Shaping a nanobody against a bacterial HPt domain

The starting design is a nanobody of 114 residues that rests all three of its binding loops on a helical face of the target, a bacterial HPt domain-containing protein. The structures and outcomes that follow are all predictions, with no measured affinities behind them.

Target sequence: MITDNDMPQGKKIIIRVDSDLEDLIPGFLENRRRDITAIFEALERSDYDYIAGTGHTMKGVGGGYGFDAITDIGGSIEAAAQQKDPVKIKHCLDELSNYLQCIEIVFEPG

Starting nanobody: QVQLVESGGGLVQVGGSLRLSCVVSGSIDGIYIMGWYRQAPGKRREMVADILNPDFARYAGSVKGRFTISRDNAKKTSYLQMNNVKPEDTGVYYCRLLYLGSYWGQGTQVTVSS

Folding the sequences together gives this model.
Amino acid sequence: MITDNDMPQGKKIIIRVDSDLEDLIPGFLENRRRDITAIFEALERSDYDYIAGTGHTMKGVGGGYGFDAITDIGGSIEAAAQQKDPVKIKHCLDELSNYLQCIEIVFEPG
Amino acid sequence: QVQLVESGGGLVQVGGSLRLSCVVSGSIDGIYIMGWYRQAPGKRREMVADILNPDFARYAGSVKGRFTISRDNAKKTSYLQMNNVKPEDTGVYYCRLLYLGSYWGQGTQVTVSS
């Protein structure tokens, strides 16, 4: 289905975040987008140590902001990098990209 | 077999505009990044822009504010809109597909004349 609102979209995933964290969220999400590109570049060089480390960091920080899917995807990237499985890594990047496109952040008082 | 076909290069006057296109032919699935690189005579190939999706495009500092990258996923096509071109923009422009490895087009010449 194609809708005529202002953005291309499928389902929206509402993430409710403490408004005290509002200043940090744009940078956090931008870093996740940068991680996608960096992992693609690392795959070209077969740098699985970098990919595993990035997945590990993503796993560790996702829950702190309420992005449990980022935690889960980070763990999957780490595991796939340890197995040196580029197809699985690309699949995880696809999941991450789709998630980041589908989230909507709602800031709420703590 | 994946192939990239660039078009839209040519001669453009300083301050003018030009739009480059790159079409991916062949089978690709899922996530990929499309980008544009350029090479002037005697220089290394440098990144100009790349794009994952409309919310995530990157630009070299030298083109930020003047060039815009976009993509049409249904057509598997990337566009580079070059505005306010400068003599320094002269070079061969290469389309890049980053997927499982990199695929490169053959390049299209852009020449900025006064």
């Amino acid at each position: 289905m194609i809708t005529d609102n202002d953005m291309p979209q499928g389902k929206k995933i509402i993430i409710r975040v403490d408004s005290d964290l509002e200043d940090l969220i744009p940078g956090f999400l931008e870093n996740r987008r940068r991680d996608i590109t960096a992992i693609f570049e690392a795959l070209e060089r077969s740098d699985y140590d970098y990919i595993a480390g990035t997945g590990h960091t993503m796993k560790g920080v996702g829950g702190g902001y309420g992005f449990d899917a980022i935690t889960d995807i980070g763990g999957s990237i780490e595991a796939a990098a340890q197995q040196k499985d580029p197809v699985k890594i690309k699949h995880c990047l696809d999941e991450l990209s789709n998630y980041l496109q589908c989230i909507e952040i709602v800031f709420e008082p703590g | 077999q994946v192939q990239l076909v660039e078009s839209g290069g040519g001669l453009v006057q300083v301050g003018g505009s030009l739009r480059l296109s790159c079409v991916v032919s062949g089978s690709i699935d899922g996530i990929y990044i499309m980008g544009w690189y350029r090479q002037a005579p005697g220089k290394r190939r440098e990144m100009v822009a790349d794009i994952l999706n409309p919310d995530f495009a990157r630009y070299a500092g030298s083109v930020k504010g003047r060039f815009t990258i976009s993509r049409d996923n249904a057509k598997k096509t990337s566009y580079l809109q070059m505005n306010n071109v400068k003599p320094e923009d002269t070079g061969v422009y290469y389309c890049r597909l980053l997927y499982l490895g990199s695929y490169w087009g053959q390049g299209t010449q852009v020449t900025v004349s006064s």

Residues are numbered sequentially along each chain, not by an antibody scheme. In the nanobody's CDR1, Ile31 lies against the target's Phe40, Lys90, Leu93 and Asp94, with Ile33 alongside. From CDR2, Leu52 meets the target's Ile36, and Phe56 covers its Arg33 and Arg34. In CDR3, Leu98 rests on the target's Phe40 and Glu41, Arg96 forms salt bridges with Glu41 and Glu44, and Ser102 hydrogen-bonds to Glu44. Each round changes the nanobody and is compared with the incumbent, the best design so far.

Round 1. What does I31T/Y32F do? Ile31 sits in the patch around the target's Phe40 and Leu93, while Tyr32 only grazes Phe40.

Result: The pair is predicted to bind better and becomes the incumbent. Thr31 gives up Leu93, reaches Ser97 and hydrogen-bonds to the target's Asp94 through both side chain and backbone. Phe32 stays peripheral. The new bonds may explain the gain, but neither change is tested alone.

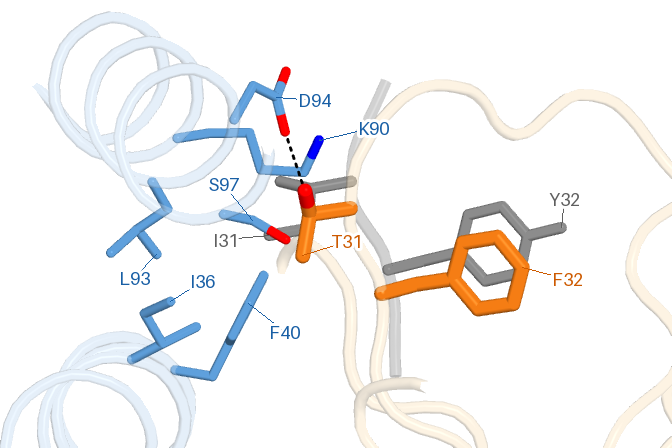
I31T/Y32F near the target's Phe40 and Asp94, with old side chains in gray, new ones in orange and target residues in blue. Only one of the repeated predictions is pictured each time, with dashes for its possible hydrogen bonds; the text goes by what most predictions agree on, which may be fewer bonds.

Round 2. How does D50Y/L100H fare? Asp50 just brushes the target's Thr37, and Leu100 leans on its Pro86 and Lys90.

Result: Predicted binding is far weaker, and the nanobody cannot be placed reliably. Tyrosine may be too bulky, or histidine a poor substitute for a nonpolar contact; the two cannot be separated.

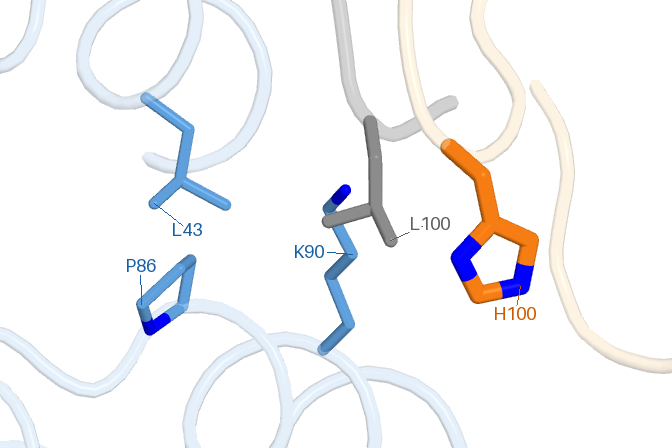
L100H beside the target's Leu43, Pro86 and Lys90.

Round 3. What happens with I33W? Ile33 fits against the target's Thr37 and Phe40, and tryptophan brings a much larger hydrophobic surface.

Result: The predicted effect is strongly negative, with no dependable binding pose. This central position probably lacks room for a rigid double ring.

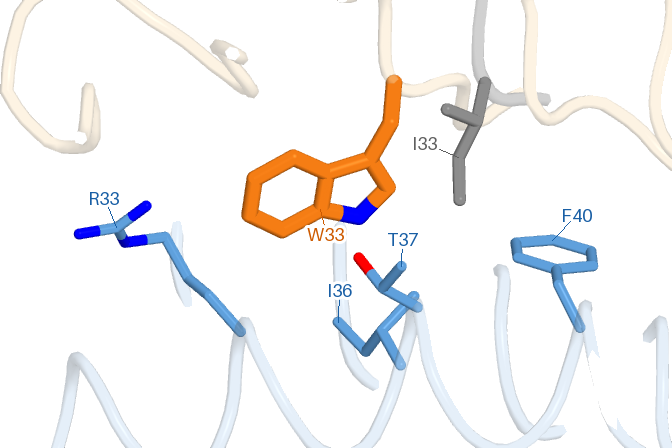
I33W next to the target's Thr37 and Phe40.

Round 4. What follows from L52R? Leu52 touches the target's Arg33 and Ile36, and the change puts a positive charge there.

Result: Predicted affinity decreases sharply. The nanobody adopts a different pose, in which Arg52 forms a salt bridge with the target's Asp23. Arginine likely suits neither the nonpolar Ile36 nor the positive Arg33, and a salt bridge elsewhere does not compensate.

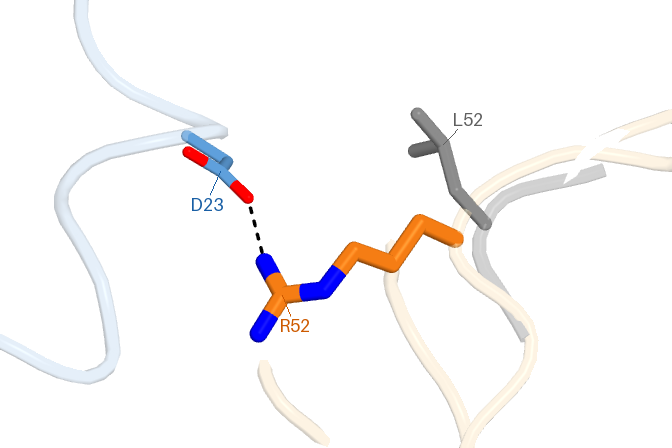
L52R with the target's Asp23, the old binder laid onto the new pose.

Round 5. How about T31V/S102L, which replaces hydroxyl-bearing side chains with hydrocarbon? Thr31 hydrogen-bonds to the target's Asp94, and Ser102 to its Glu44.

Result: This combination is expected to hurt. Val31 picks up Leu93 and Leu102 lies against Glu44, but both side-chain hydrogen bonds go, the pose shifts, and the nanobody's Arg96 loses its salt bridge to Glu44. Leaving that acid without polar partners is a plausible cost.

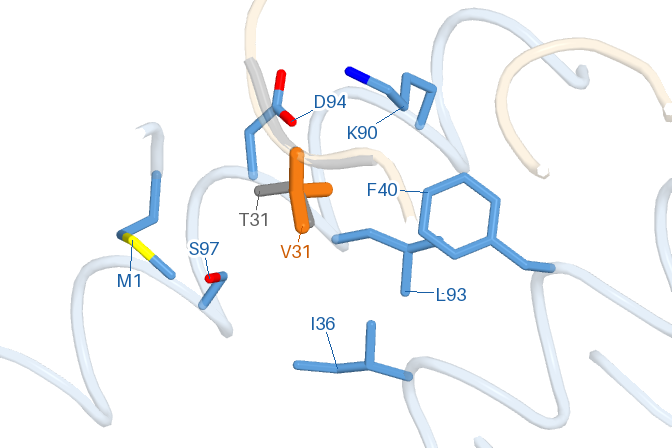
T31V among the target's Phe40, Leu93, Asp94 and Ser97.

Round 6. Where does T31N/F56Q lead? Thr31 contacts the target's Phe40, Asp94 and Ser97, while Phe56 spreads over its Glu30, Arg33 and Arg34.

Result: The variant is predicted to bind much worse, and its position on the target is uncertain. Both amides can hydrogen-bond, but they may make up poorly for the nonpolar surface removed.

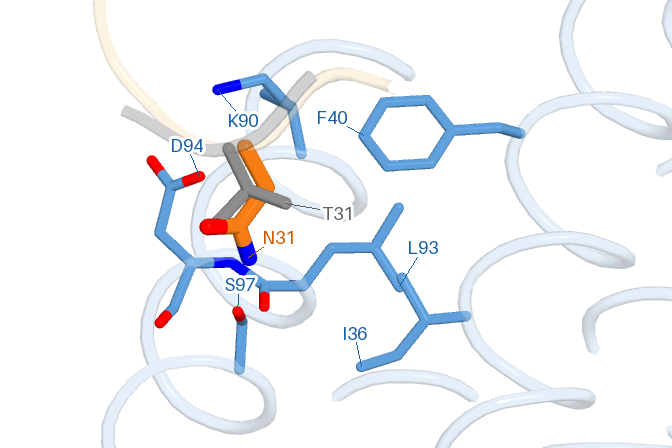
T31N near the target's Phe40 and Asp94, the variant laid onto the earlier design's pose.

Round 7. What comes of T31V/P54I? Thr31 again surrenders the hydroxyl that bonds to the target's Asp94, and Pro54 has no consistent contact with the target.

Result: Predicted affinity increases, making this the incumbent. Val31 nestles against the target's Ile36, Phe40, Leu93 and Ser97 and keeps its backbone hydrogen bonds, while Ile54 reaches Ser97 and Gln101. The nanobody's Arg58 replaces Arg96 as the partner of Glu41. Added nonpolar contact may be responsible, though neither change can claim the credit alone. Valine's presence here also casts suspicion on S102L in round 5.

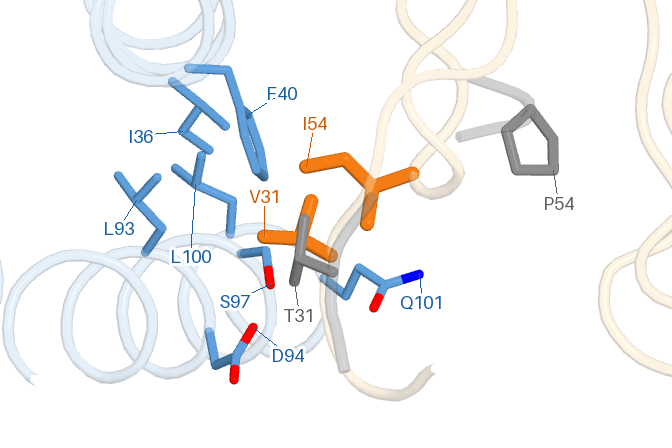
T31V/P54I with the target's Phe40, Leu93, Ser97 and Gln101.

Round 8. What is the effect of F56D/L98F? Phe56 covers the target's Glu30, Arg33 and Arg34, and Leu98 touches its Phe40, Glu41 and Glu44.

Result: The pair is expected to hurt badly. Asp56 forms a salt bridge with Arg33, but it loses Arg34 and sits near the like-charged Glu30. Phe98 loses Glu44, and the nanobody's Ile54 comes away from the target. Mixed charges probably make an awkward home for aspartate, although the larger ring at 98 may share the blame.

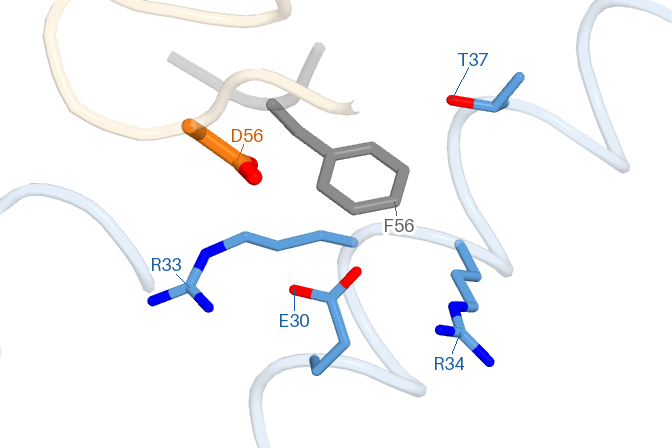
F56D beside the target's Glu30, Arg33 and Arg34.

Round 9. What does R96M do? Arg96 forms a salt bridge with the target's Glu44, and methionine is also long but uncharged.

Result: Predicted binding is weaker. Met96 makes no lasting contact with the target, which suggests that the charge pairing matters.

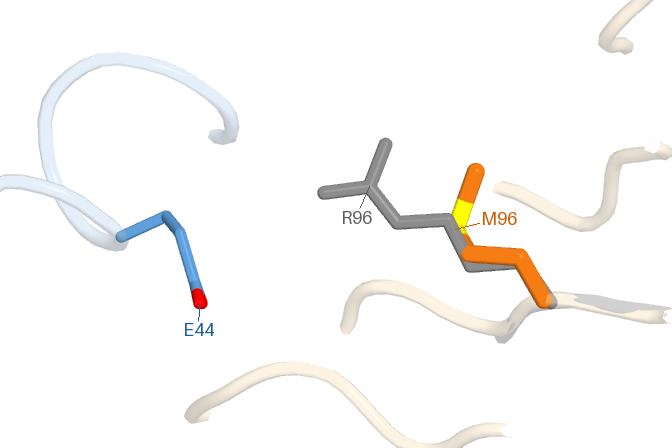
R96M near the target's Glu44.

Round 10. How does G30Q fare? Gly30 lies at the edge of contact with the target's Lys90 and Asp94.

Result: The predicted effect is negative and large, and no convincing pose emerges. So light a contact does not explain this. The loop may need glycine's backbone freedom or its lack of bulk.

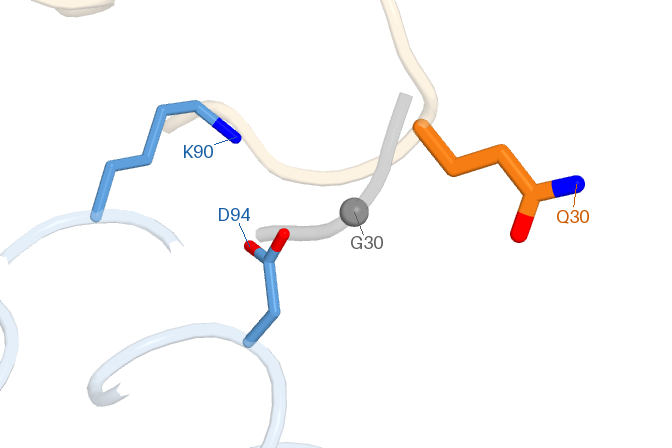
G30Q near the target's Lys90 and Asp94.

Round 11. What happens with I33P/I54P? Ile33 rests on the target's Thr37 and Phe40, and Ile54 on its Ser97 and Gln101.

Result: This design is predicted to bind far worse, in a shifted pose. Pro33 keeps only Phe40, and Pro54 has no stable contact. Earlier incumbents carried Pro54, so Pro33, which shortens the side chain and constrains the backbone, is the likelier cause.

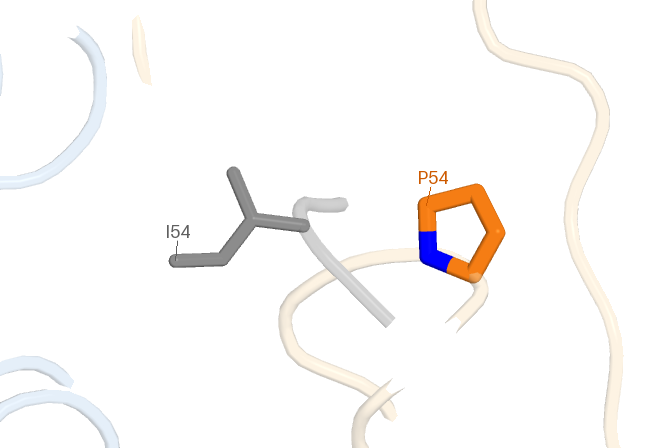
I54P, with the old binder laid onto the new pose and no target residue close enough to draw.

Round 12. What about F56L? The ring of Phe56, lying over the target's Glu30, Arg33 and Arg34, gives way to a smaller aliphatic group.

Result: Predicted binding is about the same, and the incumbent stays. Leu56 lets go of Glu30 but keeps both arginines. Nonpolar contact with their long side chains seems to be enough, with no need for an aromatic ring.

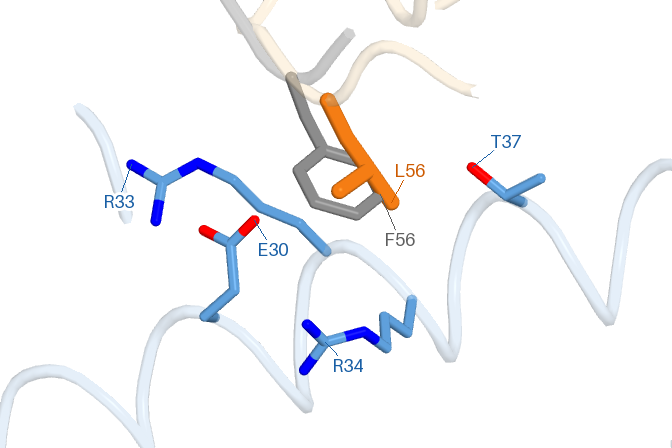
F56L against the target's Glu30, Arg33 and Arg34.

Round 13. What follows from R96A? The arginine that pairs with the target's Glu44 is cut back to a methyl group.

Result: Predicted affinity decreases steeply, and no trustworthy pose remains. Alanine loses the charge as methionine did, and its greater cost hints that the long side chain also supports the nanobody's binding surface.

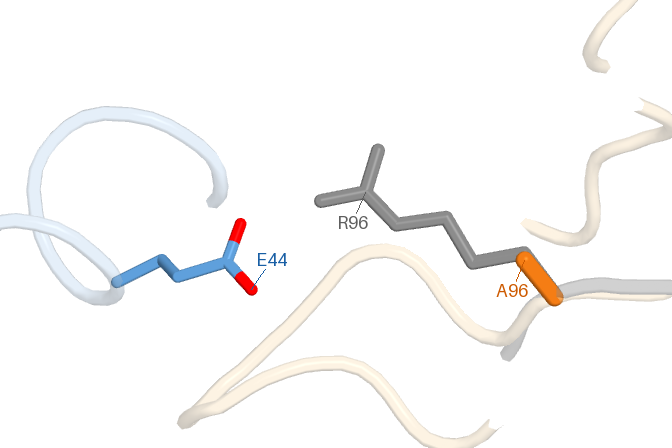
R96A near the target's Glu44, the variant laid onto the earlier design's pose.

Round 14. Where does D29E/I33M lead? Asp29 hydrogen-bonds through its backbone to the target's Lys90, and Ile33 contacts its Thr37 and Phe40.

Result: The predicted effect is essentially neutral, so neither change is kept. Both new residues preserve those contacts, and the nanobody's Leu52 and Phe56 now touch Thr37 too. A backbone bond can survive a side-chain swap, and flexible methionine presumably fits where tryptophan does not.

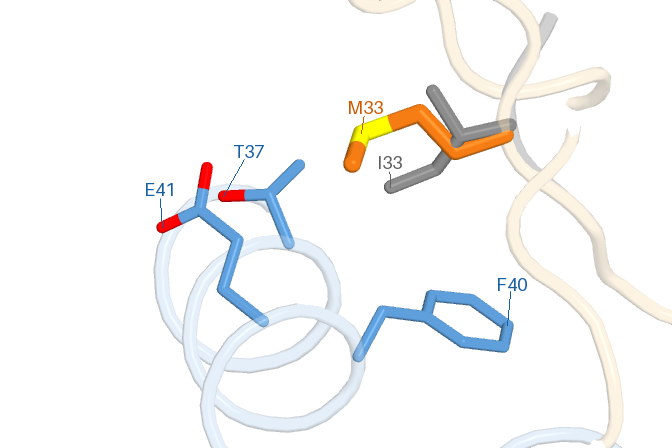
I33M by the target's Thr37, Phe40 and Glu41.

Round 15. What does F56Q do on its own? Phe56 still covers the target's Glu30, Arg33 and Arg34.

Result: The change is expected to hurt. Gln56 finds no steady partner, while the nanobody's Asp55 comes against Arg33 and close to the like-charged Glu30. Set beside leucine, this suggests that the position needs hydrophobic character.

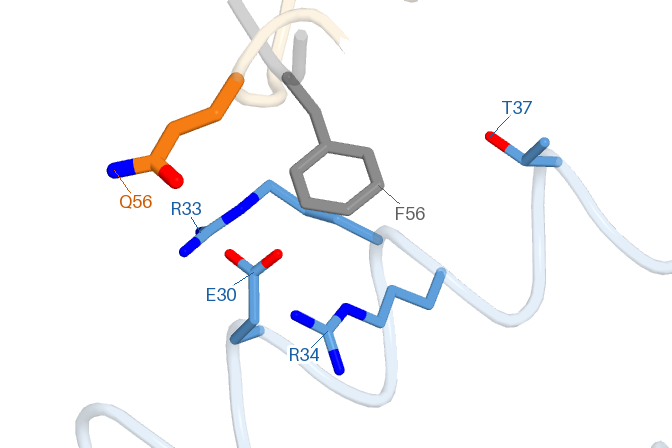
F56Q near the target's Glu30, Arg33 and Arg34.

Round 16. How does G101I/S102D fare? Gly101 only skims the target's Glu44, to which Ser102 hydrogen-bonds.

Result: Predicted binding is much weaker, with no credible placement on the target. Asp102 could repel Glu44, or branched Ile101 could strain the loop; this round cannot tell which.

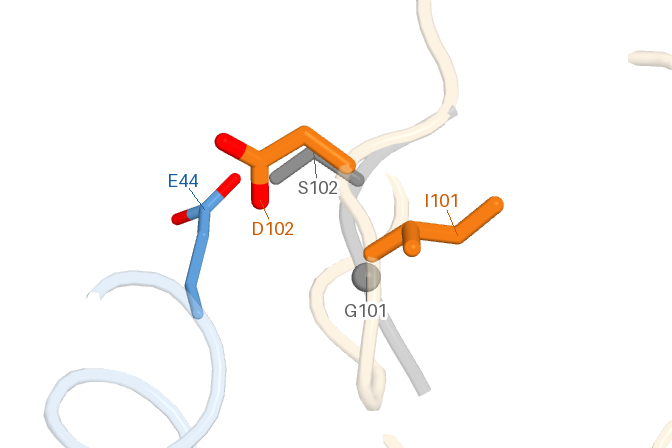
G101I/S102D beside the target's Glu44.

Round 17. What comes of G30S? Gly30, in faint contact with the target's Lys90 and Asp94, gains a small polar side chain.

Result: The variant is predicted to bind far worse and has no reliable pose. With serine faring like glutamine, the loop probably depends on a shape or close approach that glycine allows.

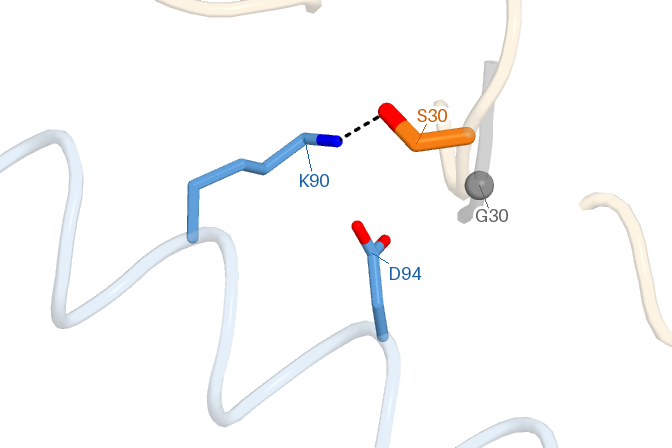
G30S near the target's Lys90 and Asp94.

Round 18. What is the effect of G101E? Gly101 lies at the fringe of the target's Glu44, and the change brings another acid there.

Result: Predicted affinity increases, and the variant becomes the incumbent. Glu101 itself hardly meets Glu44. The nanobody's Ser102 adds a backbone hydrogen bond to that residue, Val31 settles against Asp94 and Asp55 against Arg33, while Ile54 loses Ser97 and Gln101. The direct contact does not explain the gain, which may come from an adjustment of the loop.

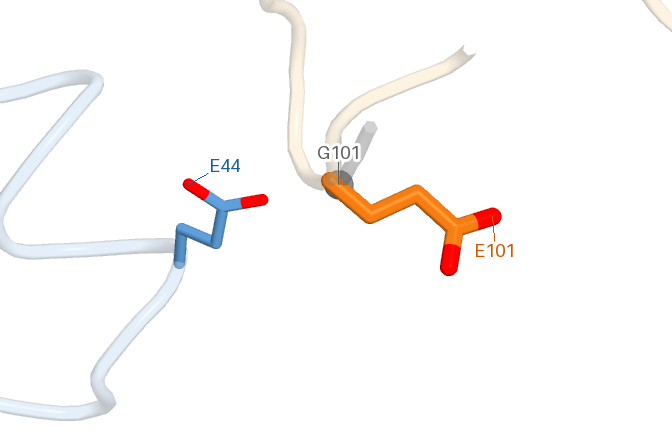
G101E near the target's Glu44.

This design is the best overall. It differs from the start by I31V/Y32F/P54I/G101E and is predicted to bind far better, with a confidently modelled interface.

Final nanobody: QVQLVESGGGLVQVGGSLRLSCVVSGSIDGVFIMGWYRQAPGKRREMVADILNIDFARYAGSVKGRFTISRDNAKKTSYLQMNNVKPEDTGVYYCRLLYLESYWGQGTQVTVSS

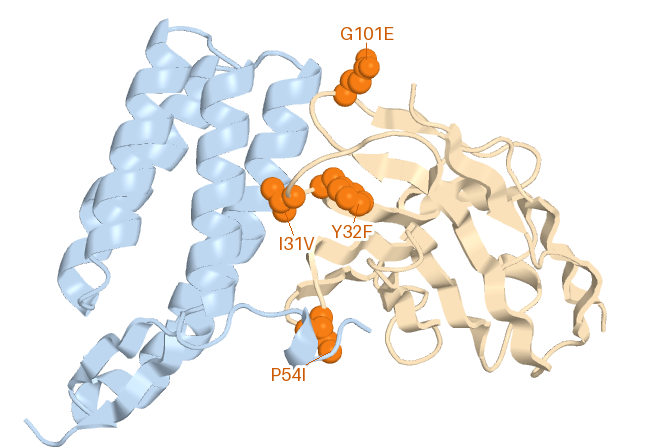
The final complex, with the target in pale blue, the nanobody in pale orange and the side chains that differ from the start as orange spheres.

What, then, does this target want from a binder? The predictions favor a modestly sized nonpolar core around the target's Phe40, supplied by the nanobody's Val31, Ile33 and Leu98. Threonine also serves at 31 and methionine at 33, while backbone groups at 29 and 31 hold the target's Lys90 and Asp94. Over the target's Arg33, Arg34 and Ile36, they favor hydrophobic cover: leucine at 52, and phenylalanine or leucine at 56. The target's Glu44 is best met by the charge of Arg96 and the hydroxyl of Ser102, with glutamate preferred to glycine at 101. Phe32 and Ile54 are carried along without separate evidence of their worth.

The predictions argue against replacing Gly30, putting tryptophan or probably proline at 33, placing arginine at 52, making 56 polar, or removing the charge at 96. They also show that a new salt bridge can accompany a much poorer design, so each change has to be judged by what it displaces as well as what it adds.